# A nanobody against PapB, change by change

The target was PapB, a regulatory protein of the P pilus operon in Enterobacteriaceae. The site was a helical surface that mixed charged, aromatic and aliphatic side chains, and the binder was a 124-residue nanobody. All structures and binding effects described here were computed, and none was measured in the laboratory.

Target sequence: MDGVVSDYNFFLEKSHCSRIRRGVIKPGILTDEQYELLIELSPVYSSKIIYAMRDYLVAGHPRKTVCERHNVSNGYLSTSLKKLYYTNSVVIRLMQIYKSNHQ

Starting nanobody: QVQLVESGGGLVQAGGSLKVSCAASGRTYSPLIDAWFRQAPGKEREFVSGIRFSGRTEYADSVKGRFTISRDNTKNTVSLQMDSLKPEDTAVYYCAAADRYPSDLTNPAAYDYWGQGTQVTVSS

Predicted structure:
Amino acid sequence: MDGVVSDYNFFLEKSHCSRIRRGVIKPGILTDEQYELLIELSPVYSSKIIYAMRDYLVAGHPRKTVCERHNVSNGYLSTSLKKLYYTNSVVIRLMQIYKSNHQ
Amino acid sequence: QVQLVESGGGLVQAGGSLKVSCAASGRTYSPLIDAWFRQAPGKEREFVSGIRFSGRTEYADSVKGRFTISRDNTKNTVSLQMDSLKPEDTAVYYCAAADRYPSDLTNPAAYDYWGQGTQVTVSS
Repeated sequence: MDGVVSDYNFFLEKSHCSRIRRGVIKPGILTDEQYELLIELSPVYSSKIIYAMRDYLVAGHPRKTVCERHNVSNGYLSTSLKKLYYTNSVVIRLMQIYKSNHQ
Repeated sequence: QVQLVESGGGLVQAGGSLKVSCAASGRTYSPLIDAWFRQAPGKEREFVSGIRFSGRTEYADSVKGRFTISRDNTKNTVSLQMDSLKPEDTAVYYCAAADRYPSDLTNPAAYDYWGQGTQVTVSS
């Protein structure tokens, strides 16, 4: 029983991690408009972390600098970025579907 | 405790200009959205303009091209430059702020903090 449940949960976690990787964004490449749209799609972030992730994704500042500047832990930044990367992965999939339908 | 205080209201002749400002205190981080609303006697409070954390702006159709919203992060102030003023612009102007990204910037219920308002009167 426990082994079966653990395998199922591990499979779900691996599947979710794979999706996050497909949506990863290089630091410094995002425009403000792109970032705003991603935040709009998943409005679960506080002002503090929104400004922190902006410094990382848009301005390209190093993670350590961002964490110190905004007084956020590396774990909190990482968790928040993973949520954003998941959202971006869904956007990428929607784009592919729309391209197929549009020809 | 977050407090918003408007200033700069007054009496001006039609065709004139006026700038209202909103100062925020008691806040560690800038809000995600700053906005101006107005309420004329006998009317509902209405959206005038908003500015997002990125600097992107929105305007009500009735003020587009005449009003300009701006934010000074150094002074933690939001301003509304009002040009080509009309008697219809006469109202109490309120600043508002939201700490969550609202889906409808024009909805007063989306905003967490409000100032007490500043009177703008435009005479013919």

Numbering runs sequentially along each chain and follows no antibody scheme. In the starting model, the binder's CDR1 lay against target S47, K48, I50, Y51 and H70. In CDR2, F53 rested among target Y35, E36, I50, Y51 and R54, while R52, S54 and R56 gathered around target E36. In CDR3, Y101 leaned on target E40. Every change below was made on the binder, and each design was built on the current lead and compared with it.

## P31F/D99E

P31F/D99E raised predicted binding over the starting design. In CDR1, F31 kept the backbone hydrogen bond that proline had made to target Y51, while E99 in CDR3 only grazed the target. Binder Y29 gained packing against target S47, so removing proline may have let CDR1 settle closer, although neither change was tested alone. This became the current lead.

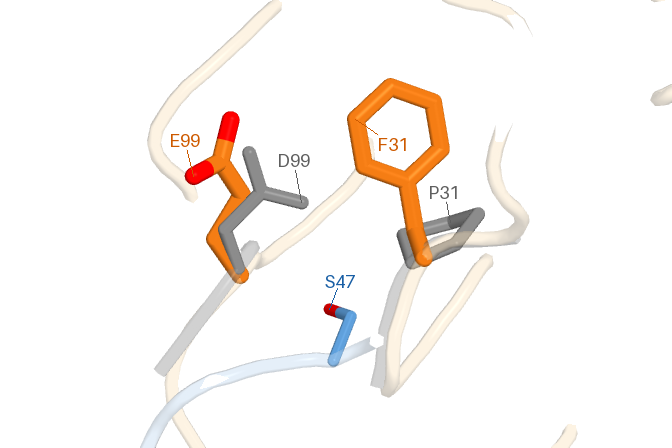
P31F/D99E near target S47, with old side chains in gray, new ones in orange and target residues in blue. Throughout, dashed lines are the polar contacts of just the one model drawn; only those that persist from model to model count as bonds in the text.

## S30D/F31P

Predicted affinity decreased with S30D/F31P. D30 lay against target Y51 as serine had, and P31 kept the backbone hydrogen bond. Binder Y29, however, lost its packing on target S47 as proline returned, which fits the idea that proline constrained the loop. The added charge may also have contributed.

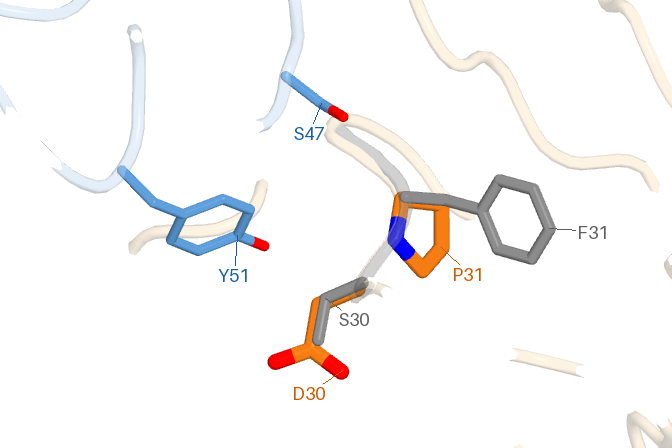
S30D/F31P with target S47 and Y51.

## Y29F/F31N

According to the model, Y29F/F31N sharply weakened binding, leaving no reliable pose. Binder Y29 had lain against target S47, K48 and Y51 and hydrogen-bonded to H70. Phenylalanine lacks the hydroxyl for such a bond, but a ring was also lost at binder position 31, and the two effects could not be separated.

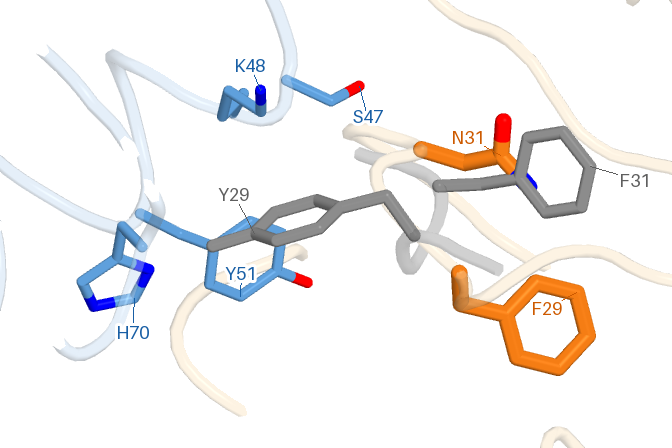
Y29F/F31N laid onto the earlier design's pose, with target S47, K48, Y51 and H70.

## L32F/F53M/Y101F

Here L32F/F53M/Y101F greatly lowered predicted binding, and the nanobody could not be placed with confidence. All three loops were altered: L32 had touched target S47, I50 and Y51, F53 had sat between target Y35 and Y51, and Y101 had covered target E36 and E40. Keeping the replacements hydrophobic was evidently not enough.

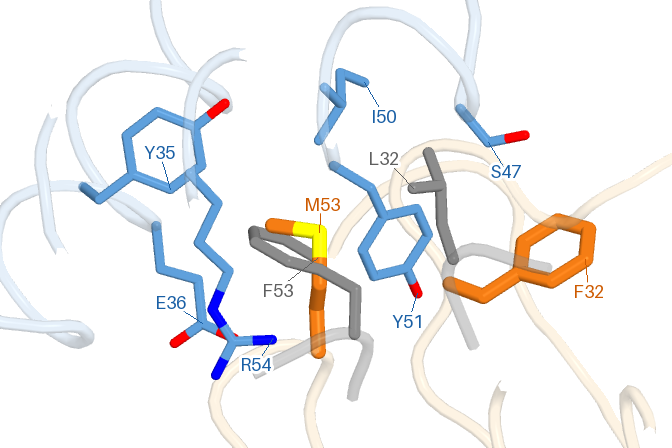
F53M and L32F with target Y35, E36, S47, I50, Y51 and R54.

## F53N/Y101F

The F53N/Y101F variant had much lower predicted affinity and no dependable pose. A small polar asparagine would be a poor substitute for a ring lying against target Y35, I50 and Y51. Binder Y101 also lost its hydroxyl beside target glutamates, so either change could have mattered.

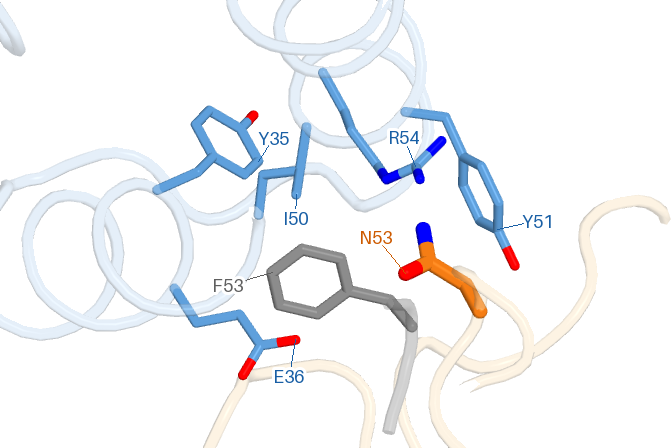
F53N with target Y35, E36, I50, Y51 and R54.

## F53K/E99L

With F53K/E99L, computed binding fell steeply, and no convincing complex emerged. Binder E99 had scarcely reached target Y45 and S47, so suspicion fell mainly on F53K, which would put a flexible positive side chain into a largely nonpolar patch beside target R54.

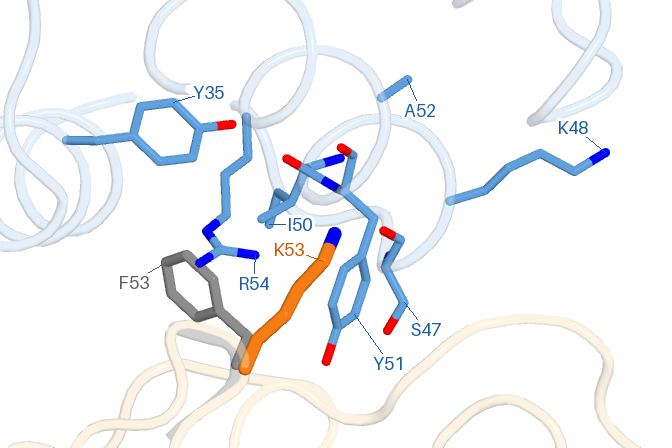
F53K laid onto the earlier design's pose, with target Y35, I50, Y51, R54 and their neighbors.

## Y29N/S30T

Predicted affinity was maintained after Y29N/S30T. N29 gave up the tyrosine's packing and its bond to target H70, merely brushing Y51. Meanwhile, the backbone of T30 hydrogen-bonded to target S47, and binder R52 and R56 gained salt bridges to target E36 and E33, respectively. These gains may have offset the loss, suggesting that the tyrosine was not indispensable. The current lead stayed.

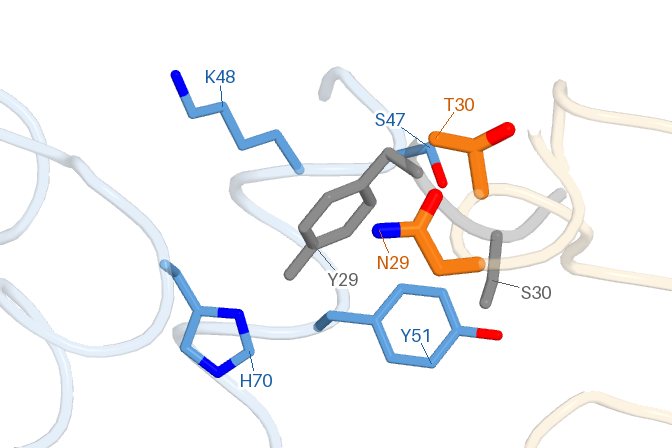
Y29N/S30T with target S47, K48, Y51 and H70.

## F53L/E99G

In the model, F53L/E99G decreased binding. L53 kept most of the ring's partners but no longer reached target I50, and G99 remained peripheral. Binder Y29 also lost its hold on target S47, K48 and H70. Leucine seemed only a partial stand-in, although glycine may also have loosened CDR3.

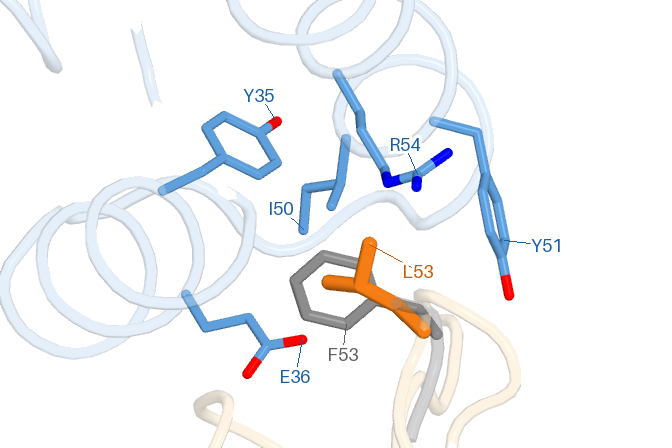
F53L with target Y35, E36, I50, Y51 and R54.

## L32F

On its own, L32F lowered predicted binding. The CDR1 leucine had fitted against target S47, I50 and Y51, whereas phenylalanine kept only I50. The pose shifted, and binder Y29 came away from target S47 and K48. The ring was probably too bulky for this spot, and a new salt bridge from binder R56 to target E40 did not compensate.

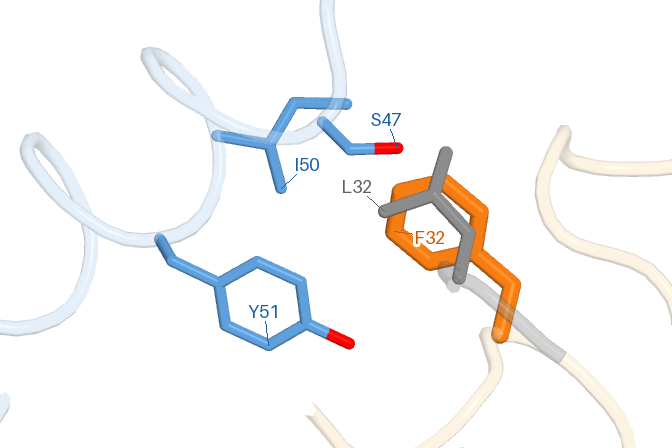
L32F with target S47, I50 and Y51.

## Y29W/F53V/S54Y

Modelled affinity was far lower for Y29W/F53V/S54Y, with no trustworthy pose. Binder S54 had fitted against target D32 and E36, hydrogen-bonding to the latter, and tyrosine may have crowded that space. Valine also shortened the reach of binder position 53 and tryptophan enlarged position 29, so no single cause could be identified.

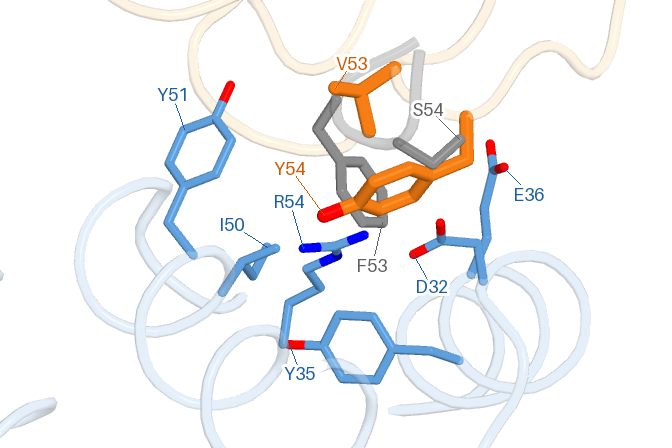
S54Y and F53V with target D32, Y35, E36, I50, Y51 and R54.

## S30T/F53W/S103R

Predicted binding went down with S30T/F53W/S103R, and the pose was uncertain. T30 had already appeared in a design that held steady, and binder S103 had only skimmed target E40. Tryptophan may therefore have been too large for the space F53 occupied, though the new arginine could not be excluded.

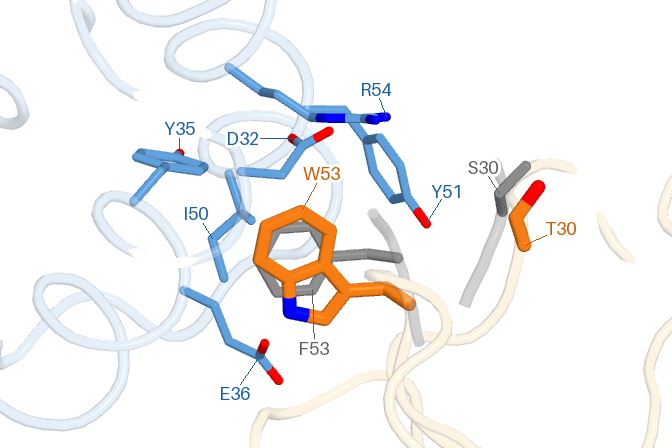
F53W and S30T with target D32, Y35, E36, I50, Y51 and R54.

## S30N/S54T/A98S

Computed affinity increased following S30N/S54T/A98S. N30 still lay against target Y51 and added a backbone hydrogen bond to S47. T54 preserved serine's hydrogen bonds to target E36 and R54 and added packing on R54, plausibly through its extra methyl group. S98 made no lasting contact, and binder R52 gained a salt bridge to target E36. The three changes were carried forward together as the current lead.

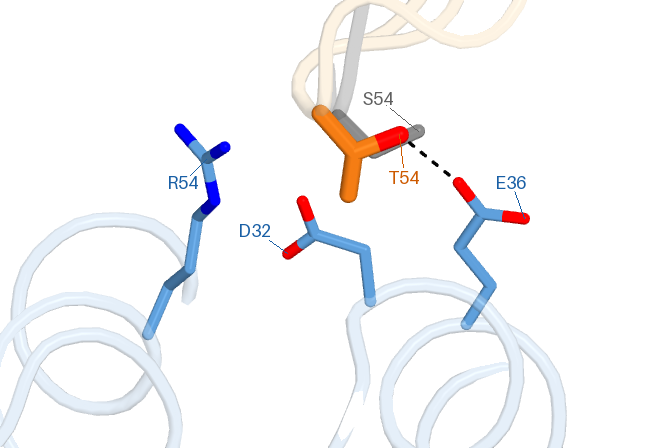
S54T with target D32, E36 and R54.

## R52H

The model indicated that R52H strengthened binding. The CDR2 arginine had packed and formed a salt bridge with target E36, which histidine hardly touched, and binder R56 lost packing on target E33 and E36. The contacts did not explain the gain, although the change was made alone. This became the current lead.

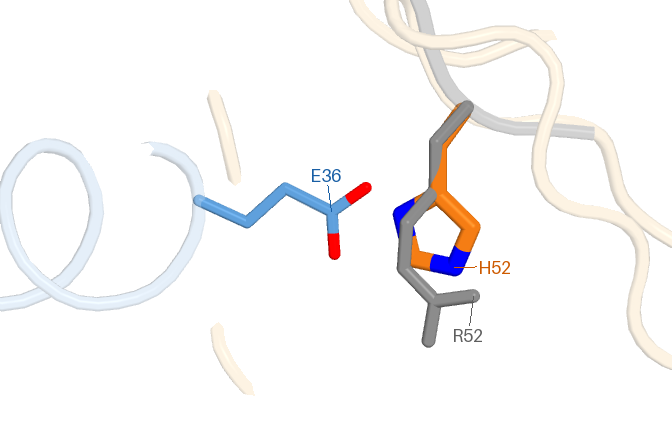
R52H with target E36.

## N30G/T54L/Y101R

N30G/T54L/Y101R lowered predicted binding substantially. G30 lost the packing on target Y51, and L54, having no hydroxyl, lost the bond to target E36, along with its contacts to R54. R101 left target E36 and I39 for new backbone bonds at target S42, V44 and Y45. Binder F53 also lost contact with target E36 and R54, so the new bonds seemed poor compensation for a loosened CDR2.

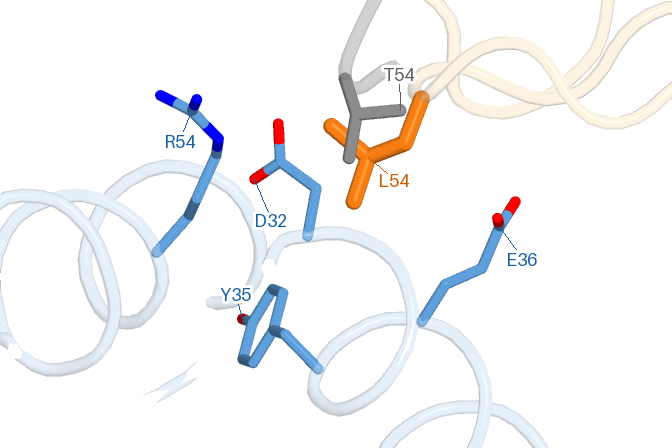
T54L with target D32, Y35, E36 and R54.

## E99Y/Y101F

The E99Y/Y101F variant showed far lower predicted affinity. Yet Y99 stayed marginal, and F101 covered target E36, I39 and E40 as tyrosine had. Only binder S103's packing on target E40 disappeared. The missing hydroxyl may have mattered beside the acidic residues, but the contacts did not account for so large a drop.

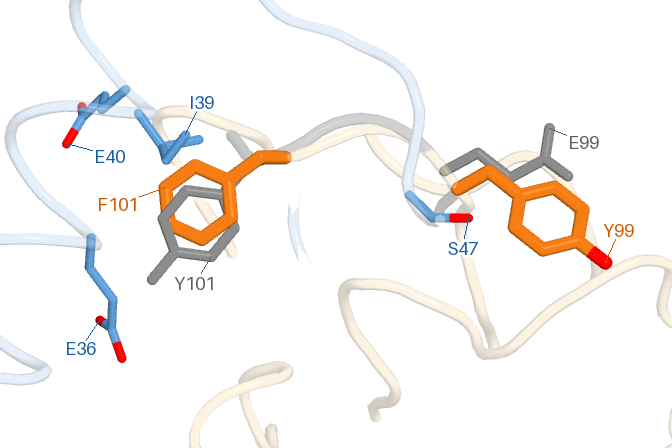
Y101F and E99Y with target E36, I39, E40 and S47.

## Y29E/F31Y

With Y29E/F31Y, modelled binding was down. E29 hydrogen-bonded to target S47 but gave up the ring's packing and the bond to H70, while Y31 kept the backbone bond to target Y51. Unlike the earlier asparagine design, this one gained nothing elsewhere, which may be why the loss showed.

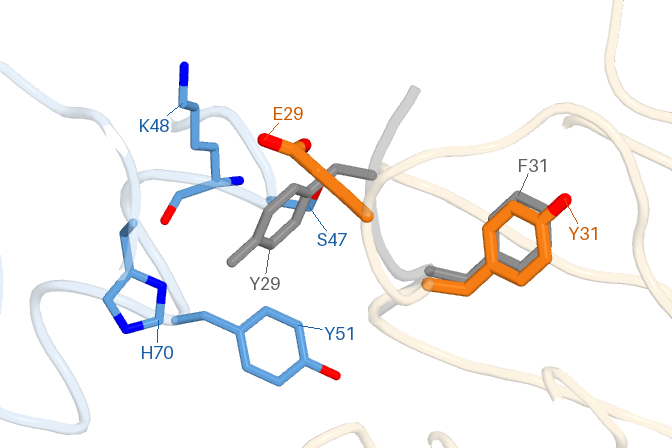
Y29E/F31Y with target S47, K48, Y51 and H70.

## N30I/F53L/Y101N

Predicted affinity dropped sharply after N30I/F53L/Y101N. I30 lost the backbone bond to target S47 and the packing on Y51, L53 held only target Y35 and I50, and N101 only target I39. Packing thinned in all three loops, apparently by more than new hydrogen bonds from binder H52 and S103 could repay.

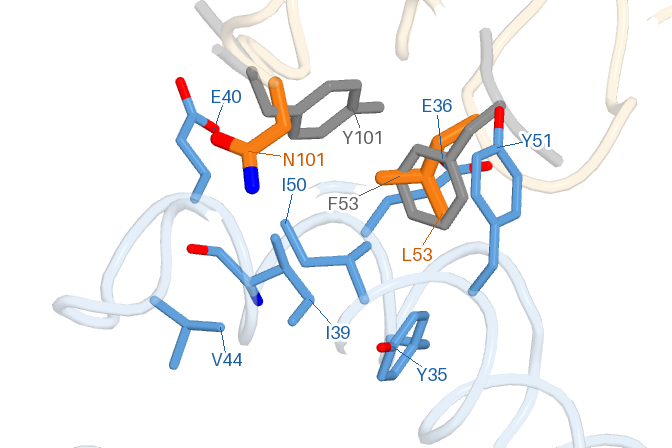
F53L and Y101N with target Y35, E36, I39, E40, I50 and Y51.

## F31L/Y101F

According to the model, F31L/Y101F greatly decreased binding. L31 lost the backbone bond to target Y51, and binder Y29 no longer packed on target S47, K48 or Y51. F101 traded target E36 and E40 for I50 while keeping I39, as might suit a less polar ring. Either change could have unsettled the interface.

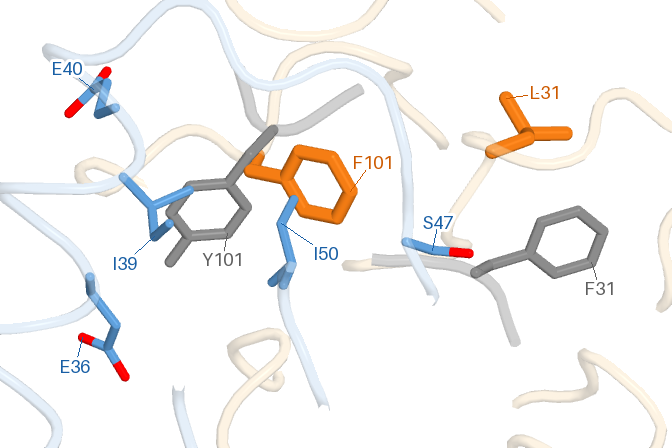
Y101F and F31L with target E36, I39, E40, S47 and I50.

## The best design

The best design came from the R52H step and carried S30N/P31F/R52H/S54T/A98S/D99E. Its predicted binding was far better than that of the starting nanobody, and its modelled interface was moderately confident.

Final sequence: QVQLVESGGGLVQAGGSLKVSCAASGRTYNFLIDAWFRQAPGKEREFVSGIHFTGRTEYADSVKGRFTISRDNTKNTVSLQMDSLKPEDTAVYYCAASERYPSDLTNPAAYDYWGQGTQVTVSS

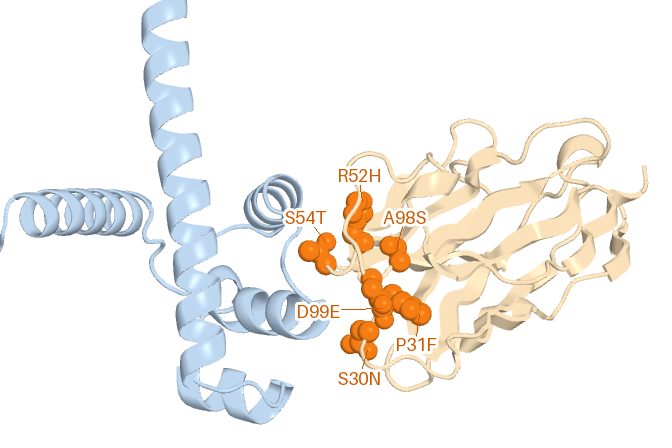
The whole final complex, with the target in pale blue, the binder in pale orange and side chains that differ from the start as orange spheres.

## What the predictions favor against PapB

The predictions favored phenylalanine at binder position 53, among target Y35, E36, I50, Y51 and R54, and tyrosine at position 101, across target E36, I39 and E40. Every design that replaced either fared worse, although always with other changes present. Binder position 54 suited a small hydroxyl-bearing side chain that could bond to target E36. R56 supplied a salt bridge to that glutamate, while position 52 did better with histidine than with arginine.

In CDR1, the predictions favored leucine at position 32, against target S47, I50 and Y51. The best design paired it with N30 and F31, whose backbones bonded to target S47 and Y51, and with Y29, which reached target K48 and H70 but proved replaceable in one combination.

The models argued against extra bulk at binder position 32 and, less directly, against large side chains at 54 or any departure from F53 and Y101, even the loss of the tyrosine's hydroxyl. New salt bridges and hydrogen bonds did not reliably improve predicted binding when they came at the expense of packing against the target's helices.